# Nanobody mutations against a Halosimplex protein

The target is a halobacterial output domain-containing protein from Halosimplex, or possibly one domain of it. Its binding site spans helices, a strand and adjoining loops, and mixes hydrophobic residues with charged ones.

Target sequence: MSTTTPGHSDDSQPPSESVVSSVAAHKGVDQVALPPLYEALDPDALDALFSTPDGTGGRVTFDYAGCTVECASDGSVDVRDAAV

Starting binder, a 120-residue nanobody: EVQLVESGGGLVQPGGSLTLSCAASGSTSIIDTSAWYRQAPGKKRELVAGIFRRGPDAYMDSVKGRFTISRDNAKNSVYLQMNSLRAEDTAVYYCAAFVPVAPGVNRFYWGQGTLVTVSS

Co-folded model of the target and the binder:
Amino acid sequence: MSTTTPGHSDDSQPPSESVVSSVAAHKGVDQVALPPLYEALDPDALDALFSTPDGTGGRVTFDYAGCTVECASDGSVDVRDAAV
Amino acid sequence: EVQLVESGGGLVQPGGSLTLSCAASGSTSIIDTSAWYRQAPGKKRELVAGIFRRGPDAYMDSVKGRFTISRDNAKNSVYLQMNSLRAEDTAVYYCAAFVPVAPGVNRFYWGQGTLVTVSS
Repeated sequence: MSTTTPGHSDDSQPPSESVVSSVAAHKGVDQVALPPLYEALDPDALDALFSTPDGTGGRVTFDYAGCTVECASDGSVDVRDAAV
Repeated sequence: EVQLVESGGGLVQPGGSLTLSCAASGSTSIIDTSAWYRQAPGKKRELVAGIFRRGPDAYMDSVKGRFTISRDNAKNSVYLQMNSLRAEDTAVYYCAAFVPVAPGVNRFYWGQGTLVTVSS
């Protein structure tokens, strides 16, 4: 496990940006090597659903770039290889 | 101006089913994203399901496999099919829509809510 860097949590990122960066890190590639997120789901809509006032406790699960992605309203993103 | 009207709530036994409907009126058919949220007493409002213009539908983990969101563009309506209902699903359910109201300007609209009570 790598050591924690200062400011590891950045709570100002939009959910769509967090998804792309987390998948890129999981696959060990630059973001430009990934297919556009638009092909999997609308990033503006994702940001809108999770940017509502009162905060949501919800999460969305979808396939993107050969991975199963879970994005929670608190900005956390979990990336796994597609289900076997 | 967009108005969202929910219907279909009510009292149901555990394990039962309900279908919620959300009809949009006063606006055109340009609704890119719709969602259902719920709020139980004393809790924060939470996203239950979302339907996008493109891509898979979104669900919270506790409802995945039990709830299905769908849309009928001809009726400008969104539905939530709720199966295998549990007591913890008791809440006021709100429809929401993300609507382009001007070039480059989008707004979130909310319905007034419909109560779902799951009780034995």

Numbering runs sequentially along each chain, without an antibody scheme. All structures here are predicted, and every effect on binding is computed from them rather than measured. Each mutant is made from the running best, initially the starting binder, and compared with it.

## Phe52→Tyr

Problem: Phe52, in the binder's CDR2 loop, rests against target Leu41, Ala45 and Leu49. Is Phe52→Tyr predicted to be a gain-of-affinity mutation?

Solution: No, it reduces predicted affinity. No reliable pose emerges, so the new contacts are unknown. Tyrosine adds only a hydroxyl, which probably suits this hydrophobic patch poorly.

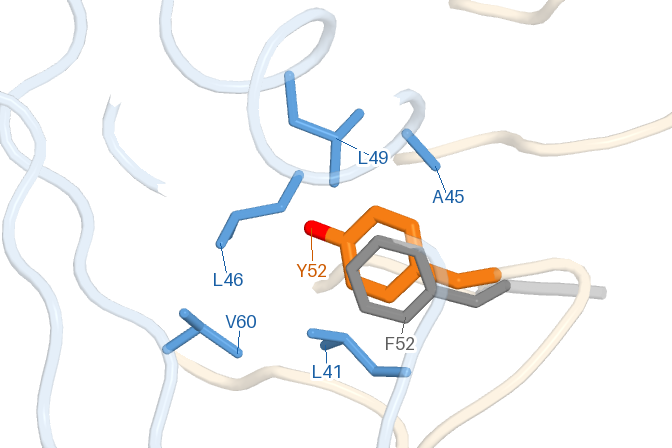
Phe52→Tyr, with the old side chain gray, the new one orange, and target Leu41, Ala45, Leu46, Leu49 and Val60 blue. These views use one predicted model apiece and draw its polar contacts as dashes; some don't hold up in repeat predictions, and the text doesn't count them.

## Phe52→Ile

Problem: Isoleucine replaces the same ring, which touches target Leu41, Ala45 and Leu49, with a branched hydrocarbon. Is predicted binding diminished in the Phe52→Ile mutant?

Solution: No, it is about the same, and the running best keeps Phe52. Isoleucine retains target Leu41 and Leu49 and trades Ala45 for Asp42 and Val60, while binder Arg53 gains a salt bridge and a backbone hydrogen bond with target Asp42. Nonpolar character may matter more here than aromaticity, though the Arg53 contacts could be compensating.

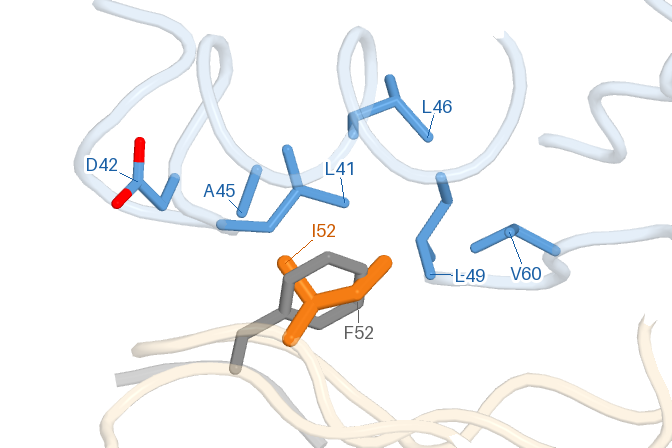
Phe52→Ile beside target Leu41, Asp42, Ala45, Leu49 and Val60.

## Thr33→Glu

Problem: Thr33, in CDR1, lies against target Ala45 and Leu49. Imagine a binder that differs from the running best only by Thr33→Glu. How would its affinity compare?

Solution: Its predicted affinity is lower, and the mutant cannot be placed on the target with confidence. A likely cause is the cost of pressing a charged group against two nonpolar side chains.

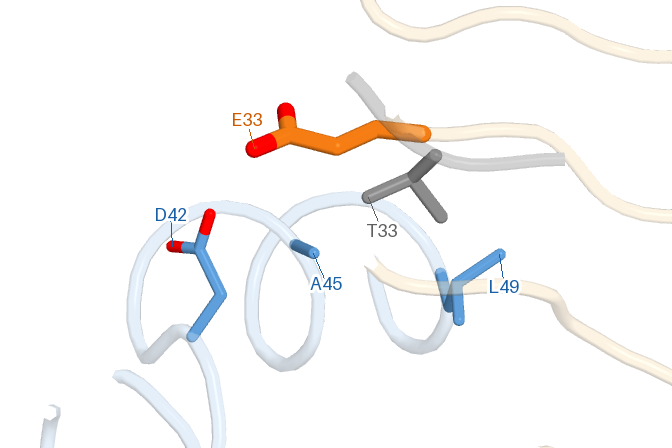
Thr33→Glu near target Asp42, Ala45 and Leu49.

## Gly55→Leu

Problem: Gly55, in CDR2, only grazes target Ala40. Would the Gly55→Leu mutant be expected to bind better or worse than the running best?

Solution: Worse, by prediction, with no dependable pose to show why. Glycine takes little room and allows unusual backbone angles, so leucine may crowd the target or distort the loop.

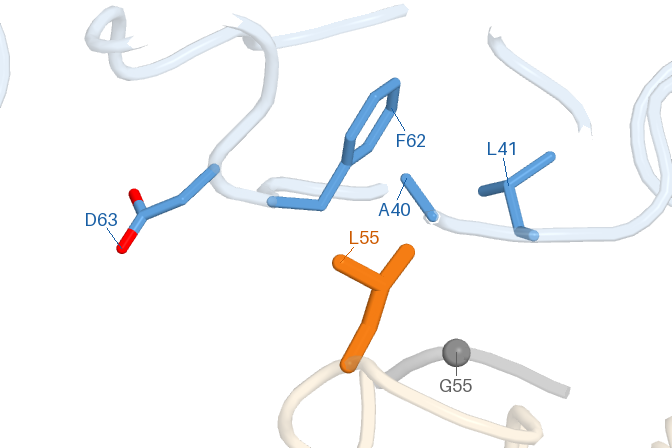
Gly55→Leu with target Ala40, Leu41, Phe62 and Asp63.

## Asp57→Leu

Problem: Asp57, also in CDR2, makes no consistent contact with the target. Is Asp57→Leu predicted to raise affinity?

Solution: Yes, predicted affinity improves greatly, and this mutant becomes the running best. Leu57 only brushes target Arg59, Val60 and Thr61, too little to explain so large a gain. Removing a charge that prefers water may help CDR2 settle against the target's strand.

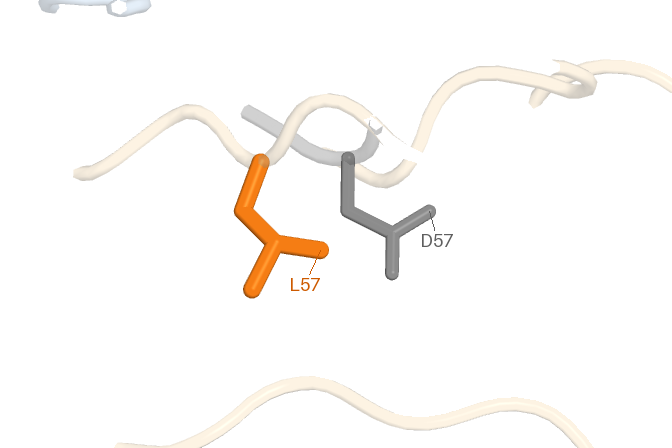
Asp57→Leu, with no target residue near enough to be drawn.

## Phe52→His and Phe108→Tyr

Problem: Binder Phe52 now touches target Leu41, Ala45, Leu46 and Leu49, and Phe108 in CDR3 also meets that Leu49. Is predicted binding diminished by Phe52→His together with Phe108→Tyr?

Solution: Yes, it is greatly diminished, and the modelled pose is unreliable. Both mutations bring polar groups to a hydrophobic surface, which plausibly explains the loss, but their shares cannot be separated.

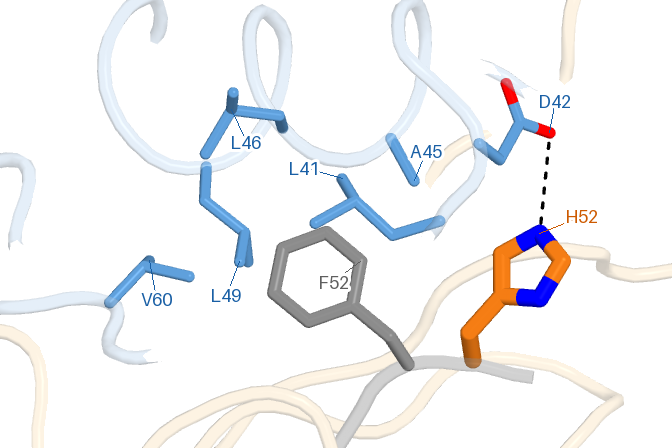
Phe52→His among target Leu41, Ala45, Leu46, Leu49 and Val60.

## Leu57→Trp

Problem: Binder Leu57 lightly contacts target Arg59, Val60 and Thr61. Imagine the running best with Leu57→Trp as its only change. How would its affinity compare?

Solution: Predicted affinity is far lower, and no trustworthy pose is found. Being uncharged and hydrophobic is apparently not enough at this position, where the large indole ring may not fit.

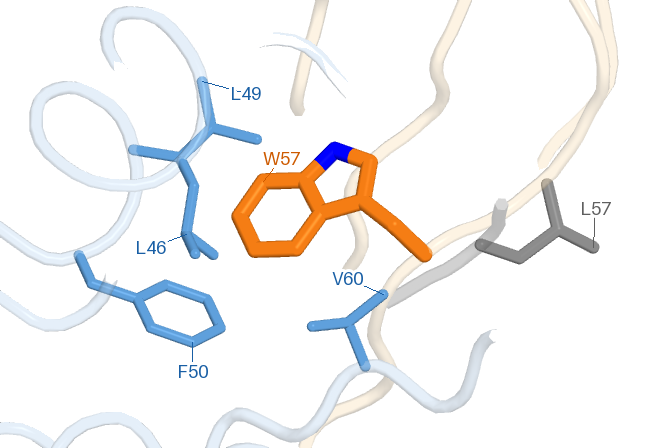
Leu57→Trp laid onto the earlier design's pose, with target Leu46, Leu49, Phe50 and Val60.

## Leu57→Val and Phe98→Met

Problem: Binder Leu57 skims the target's strand, while Phe98 in CDR3 covers target Asp44, Ala45 and Ala48. Would a mutant with Leu57→Val and Phe98→Met bind better or worse?

Solution: Neither; predicted binding is about the same, and the pair is not kept. Valine makes the same light contacts as leucine, and methionine lies on target Ala45, Ala48 and Leu49. Both seem to be adequate nonpolar substitutes, although opposing effects could be cancelling.

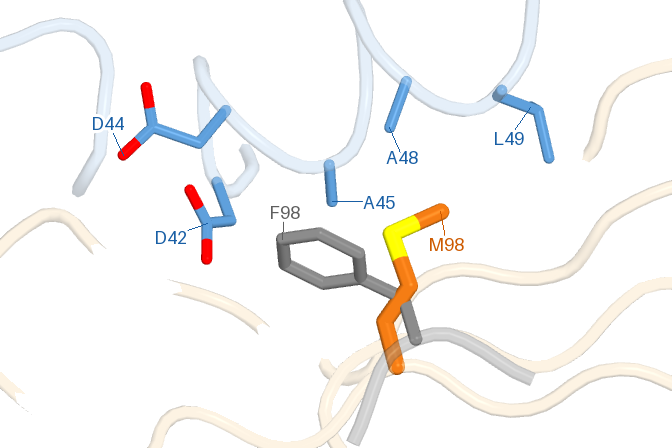
Phe98→Met beside target Asp44, Ala45, Ala48 and Leu49.

## Ala35→Tyr and Arg54→Gln

Problem: Ala35 in CDR1 just reaches target Leu49. Arg54 in CDR2 lies along target Glu39 and Ala40, hydrogen bonding to the Glu39 backbone. Do Ala35→Tyr and Arg54→Gln together give a predicted gain in affinity?

Solution: No, they sharply reduce predicted affinity. Tyr35 grazes target Ala45, while Gln54 bonds to the backbone of target Tyr38 and touches Ala40 and Leu41. Binder Leu47 loses contact with target Phe50. The bulky tyrosine may disturb nearby packing, but either mutation could be responsible.

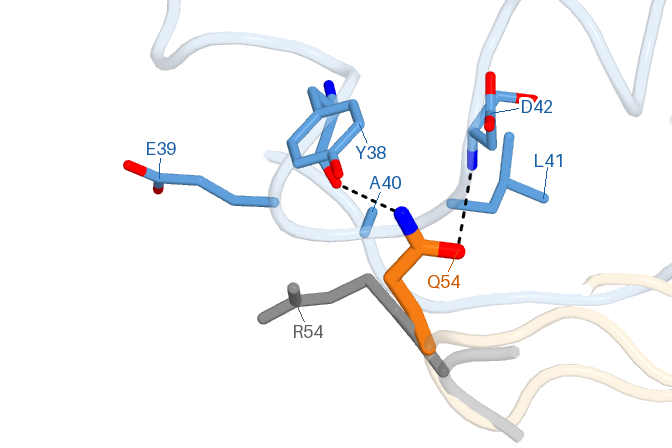
Arg54→Gln with target Tyr38, Glu39, Ala40 and Leu41.

## Pro56→Leu

Problem: Pro56 in CDR2 sits against target Leu41 and Phe62. Is predicted binding diminished in the Pro56→Leu mutant?

Solution: Yes, it is diminished. Leucine keeps only target Phe62, and the binder shifts. Its framework gains contacts with target Val60 and Thr52, but target Arg59 loses both a backbone hydrogen bond to binder Tyr59 and a salt bridge to binder Asp61. That aspartate ends up near the like charge of target Glu70. Proline's rigidity probably helps align CDR2 with the target's strand.

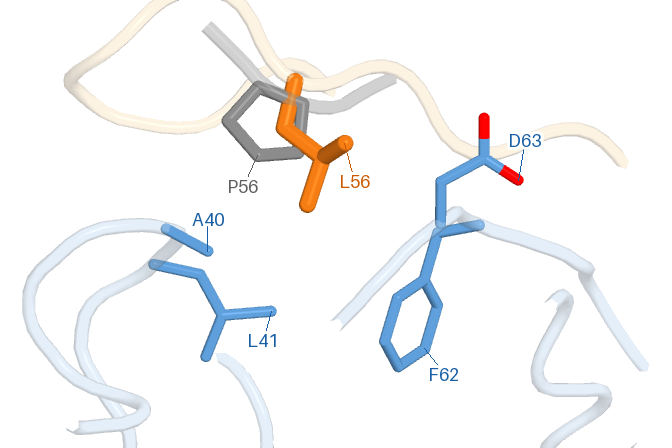
Pro56→Leu, with the old binder laid onto the new pose, near target Ala40, Leu41, Phe62 and Asp63.

## Thr33→Leu

Problem: In the running best, Thr33 touches only target Ala45. Imagine a version that differs just by Thr33→Leu. How would its affinity compare?

Solution: Its predicted affinity is higher, and it becomes the running best. Leu33 reaches both target Ala45 and Leu49, and binder Asn106 gains a hydrogen bond to target Asp44. A medium-sized hydrocarbon seems to match this nonpolar helix face better than polar threonine or charged glutamate.

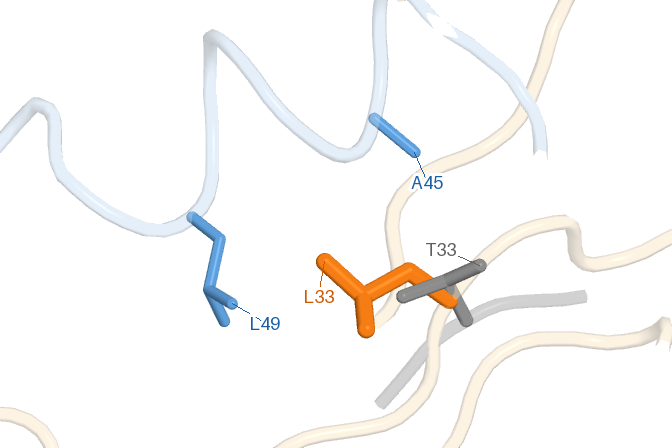
Thr33→Leu beside target Ala45 and Leu49.

## Leu33→Trp

Problem: Binder Leu33 rests on target Ala45 and Leu49. Would the Leu33→Trp mutant bind better or worse than the running best?

Solution: It is predicted to bind far worse. Tryptophan keeps both contacts, adds target Ala48 and hydrogen bonds to the Ala45 backbone. Elsewhere, binder Trp110 meets target Thr52, but binder Asn106 loses its bond to target Asp44. The ring may be too large for neighbouring loops to sit well, despite the added contacts.

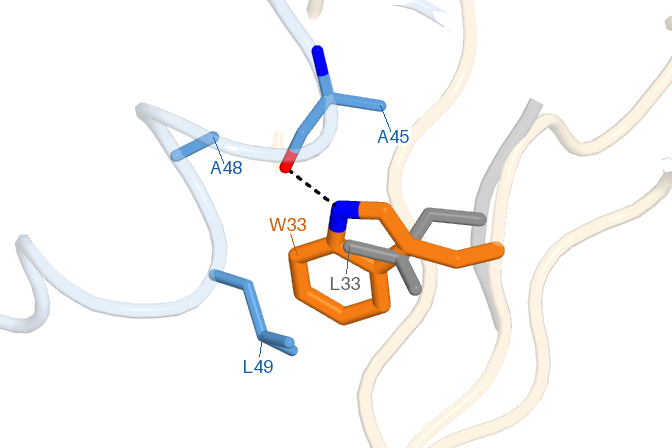
Leu33→Trp with target Ala45, Ala48 and Leu49.

## Phe98→Ile

Problem: Binder Phe98 spreads across target Asp44, Ala45 and Ala48. Is Phe98→Ile predicted to be a gain-of-affinity mutation?

Solution: No, it reduces predicted affinity. Isoleucine touches only target Ala48, and the bond from binder Asn106 to target Asp44 disappears. The position seems to need reach along the helix, which phenylalanine and methionine have and the shorter isoleucine lacks.

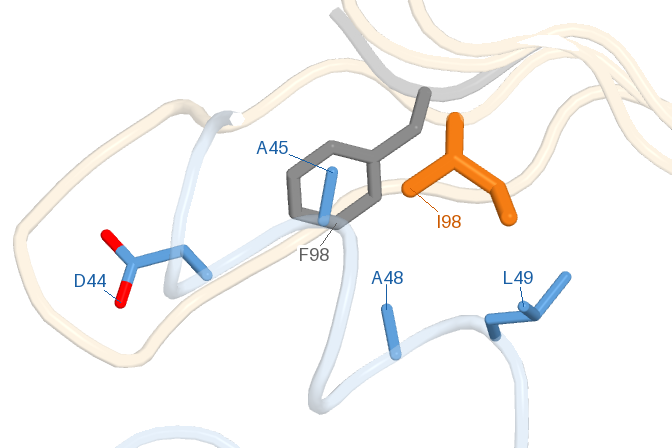
Phe98→Ile near target Asp44, Ala45, Ala48 and Leu49.

## Asp32→Glu and Phe108→Met

Problem: Asp32 in CDR1 lies against target Asp42, a like charge, while binder Phe108 now touches target Ala48. Is predicted binding diminished by Asp32→Glu together with Phe108→Met?

Solution: No, it is enhanced, and both mutations enter the running best. Glu32 stays close to target Asp42 but also rests on target Tyr38 and hydrogen bonds to it. Met108 keeps the contact with target Ala48. Glutamate's extra length offers a plausible explanation, but neither mutation is tested alone, so the gain belongs to the pair.

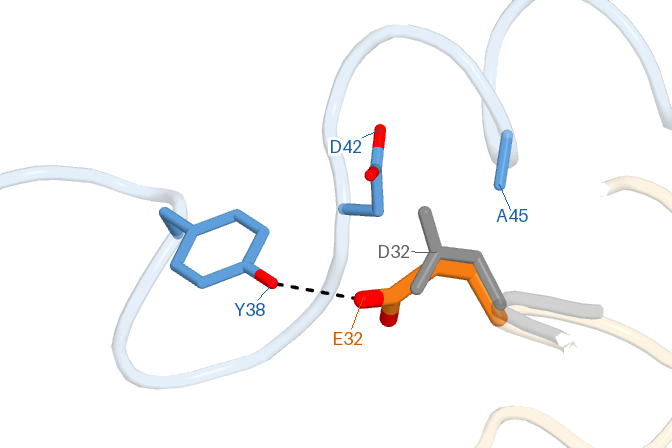
Asp32→Glu with target Tyr38, Asp42 and Ala45.

## Arg54→Val and Pro100→Asn

Problem: Binder Arg54 now touches target Tyr38 and Ala40 and bonds to the Tyr38 backbone. Pro100 in CDR3 brushes target Asp42. Imagine changing only these, by Arg54→Val and Pro100→Asn. How would affinity compare?

Solution: Predicted affinity is far lower. Val54 touches only target Leu41, and Asn100 has no lasting contact. Target Tyr38 also loses its packing with binder Glu32 and its hydrogen bond with binder Arg53. Loosening this cluster may be the cause, though neither mutation can be blamed individually.

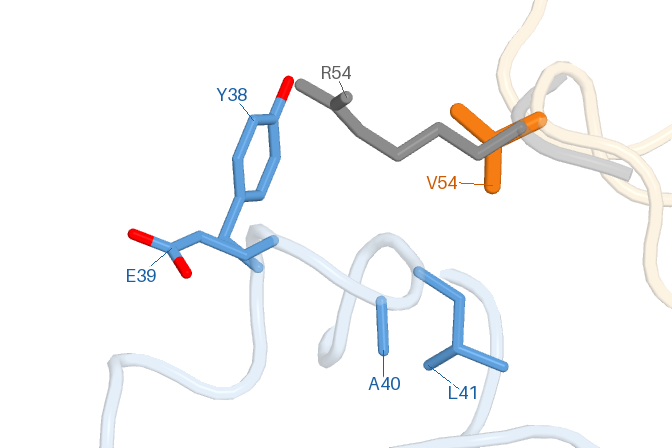
Arg54→Val beside target Tyr38, Glu39, Ala40 and Leu41.

## Pro100→Arg

Problem: Binder Pro100 makes only glancing contact with target Asp42. Would the Pro100→Arg mutant bind better or worse than the running best?

Solution: Neither; predicted binding is about the same, so proline stays. Arginine forms salt bridges with target Asp42 and Asp44. Their benefit may be offset by the cost of shedding water and immobilizing a flexible side chain.

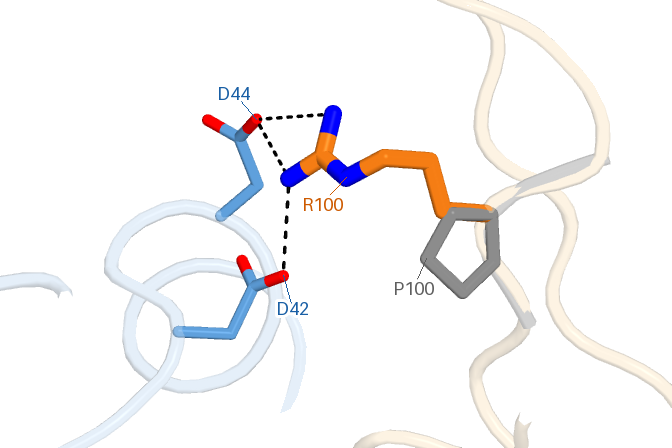
Pro100→Arg with target Asp42 and Asp44.

## Asn106→Leu

Problem: Asn106 in CDR3 hydrogen bonds to target Asp44. Is Asn106→Leu predicted to raise affinity?

Solution: No, predicted affinity falls. Leucine lies on target Asp44 and Ala45 but cannot make that bond. Binder Met108 gains target Thr52, while binder Glu32 lets go of target Tyr38 and binder Asp61 loses a backbone bond to target Gly57. This acidic spot appears to prefer a hydrogen bond donor.

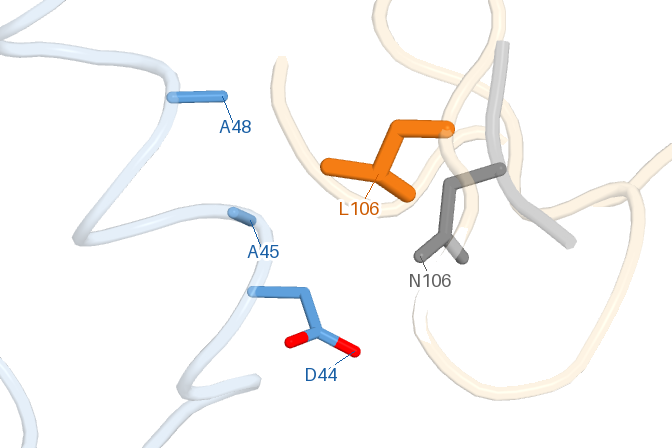
Asn106→Leu near target Asp44, Ala45 and Ala48.

## Phe52→Tyr in a changed background

Problem: Binder Phe52 is now surrounded by target Leu41, Ala45, Leu46, Leu49 and Val60. Is predicted binding diminished by Phe52→Tyr in this setting?

Solution: Yes, it is diminished here too. Tyrosine keeps those contacts and hydrogen bonds to the backbone of target Ala45, but binder Glu32 and Leu47 lose their packing against target Tyr38 and Phe50, respectively. The new bond probably does not repay burying the hydroxyl and making room for it.

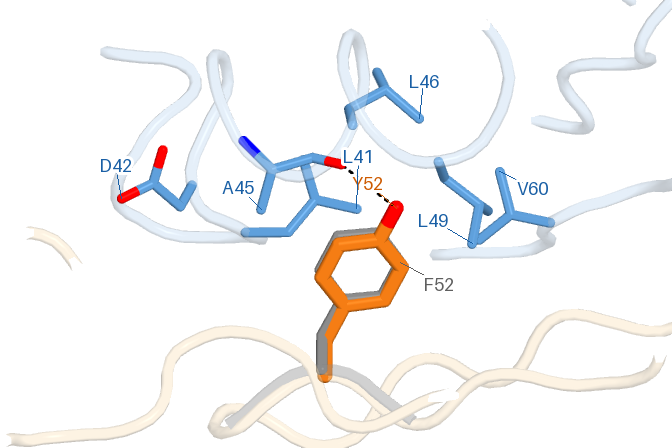
Phe52→Tyr among target Leu41, Ala45, Leu46, Leu49 and Val60.

## Arg53→Phe

Problem: Arg53 in CDR2 hydrogen bonds to target Tyr38. Imagine a binder that differs from the running best only by Arg53→Phe. How would its affinity compare?

Solution: Predicted affinity is roughly unchanged, and arginine is retained. Phenylalanine makes no stable contact with the target, which suggests that the lost hydrogen bond contributes little.

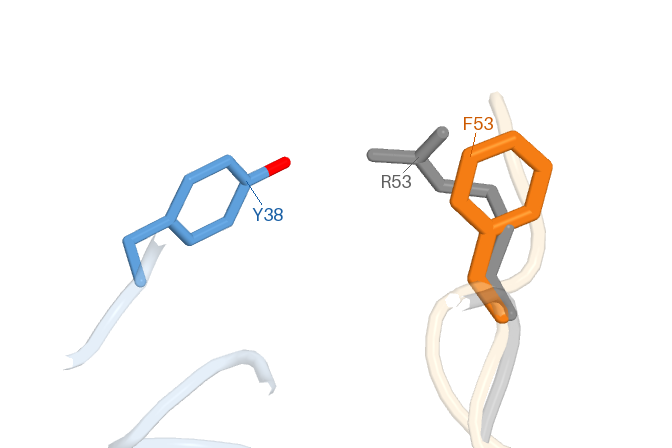
Arg53→Phe beside target Tyr38.

## The overall best

The best design carries Asp32→Glu, Thr33→Leu, Asp57→Leu and Phe108→Met. It is predicted to bind far better than the start, and its interface is modelled with confidence.

Final sequence: EVQLVESGGGLVQPGGSLTLSCAASGSTSIIELSAWYRQAPGKKRELVAGIFRRGPLAYMDSVKGRFTISRDNAKNSVYLQMNSLRAEDTAVYYCAAFVPVAPGVNRMYWGQGTLVTVSS

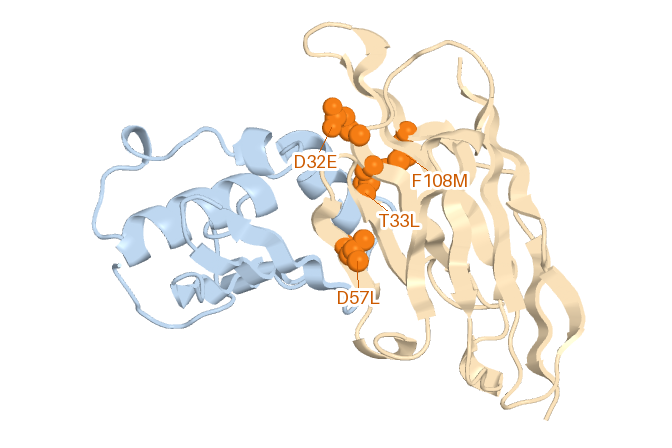
The whole final complex, with the target pale blue, the binder pale orange and side chains that differ from the start as orange spheres.

## What does this target want from a binder?

The predictions favor well-fitted nonpolar side chains over target Leu41, Ala45, Leu46, Ala48, Leu49 and Val60. On the binder, that means phenylalanine or isoleucine at 52, leucine at 33 and a side chain with the reach of phenylalanine at 98, with Met108 also meeting target Ala48. Beside the target's strand, they favor proline at binder position 56 and a modest aliphatic residue at 57, where leucine gives the largest gain despite little direct contact.

Polar contacts surround this core. Binder Asn106 bonds to target Asp44, binder Glu32 and Arg54 engage target Tyr38, and binder Tyr59 and Asp61 hold target Arg59. The predictions favor preserving these, although positions 32 and 54 change only in double mutants, and 59 and 61 are never varied.

They disfavor a polar ring at binder position 52, glutamate at 33, tryptophan at 33 or 57, isoleucine at 98, and leucine in place of Gly55, Pro56 or Asn106. Extra salt bridges from position 100 bring no predicted gain, so fit appears to matter more than simply adding contacts.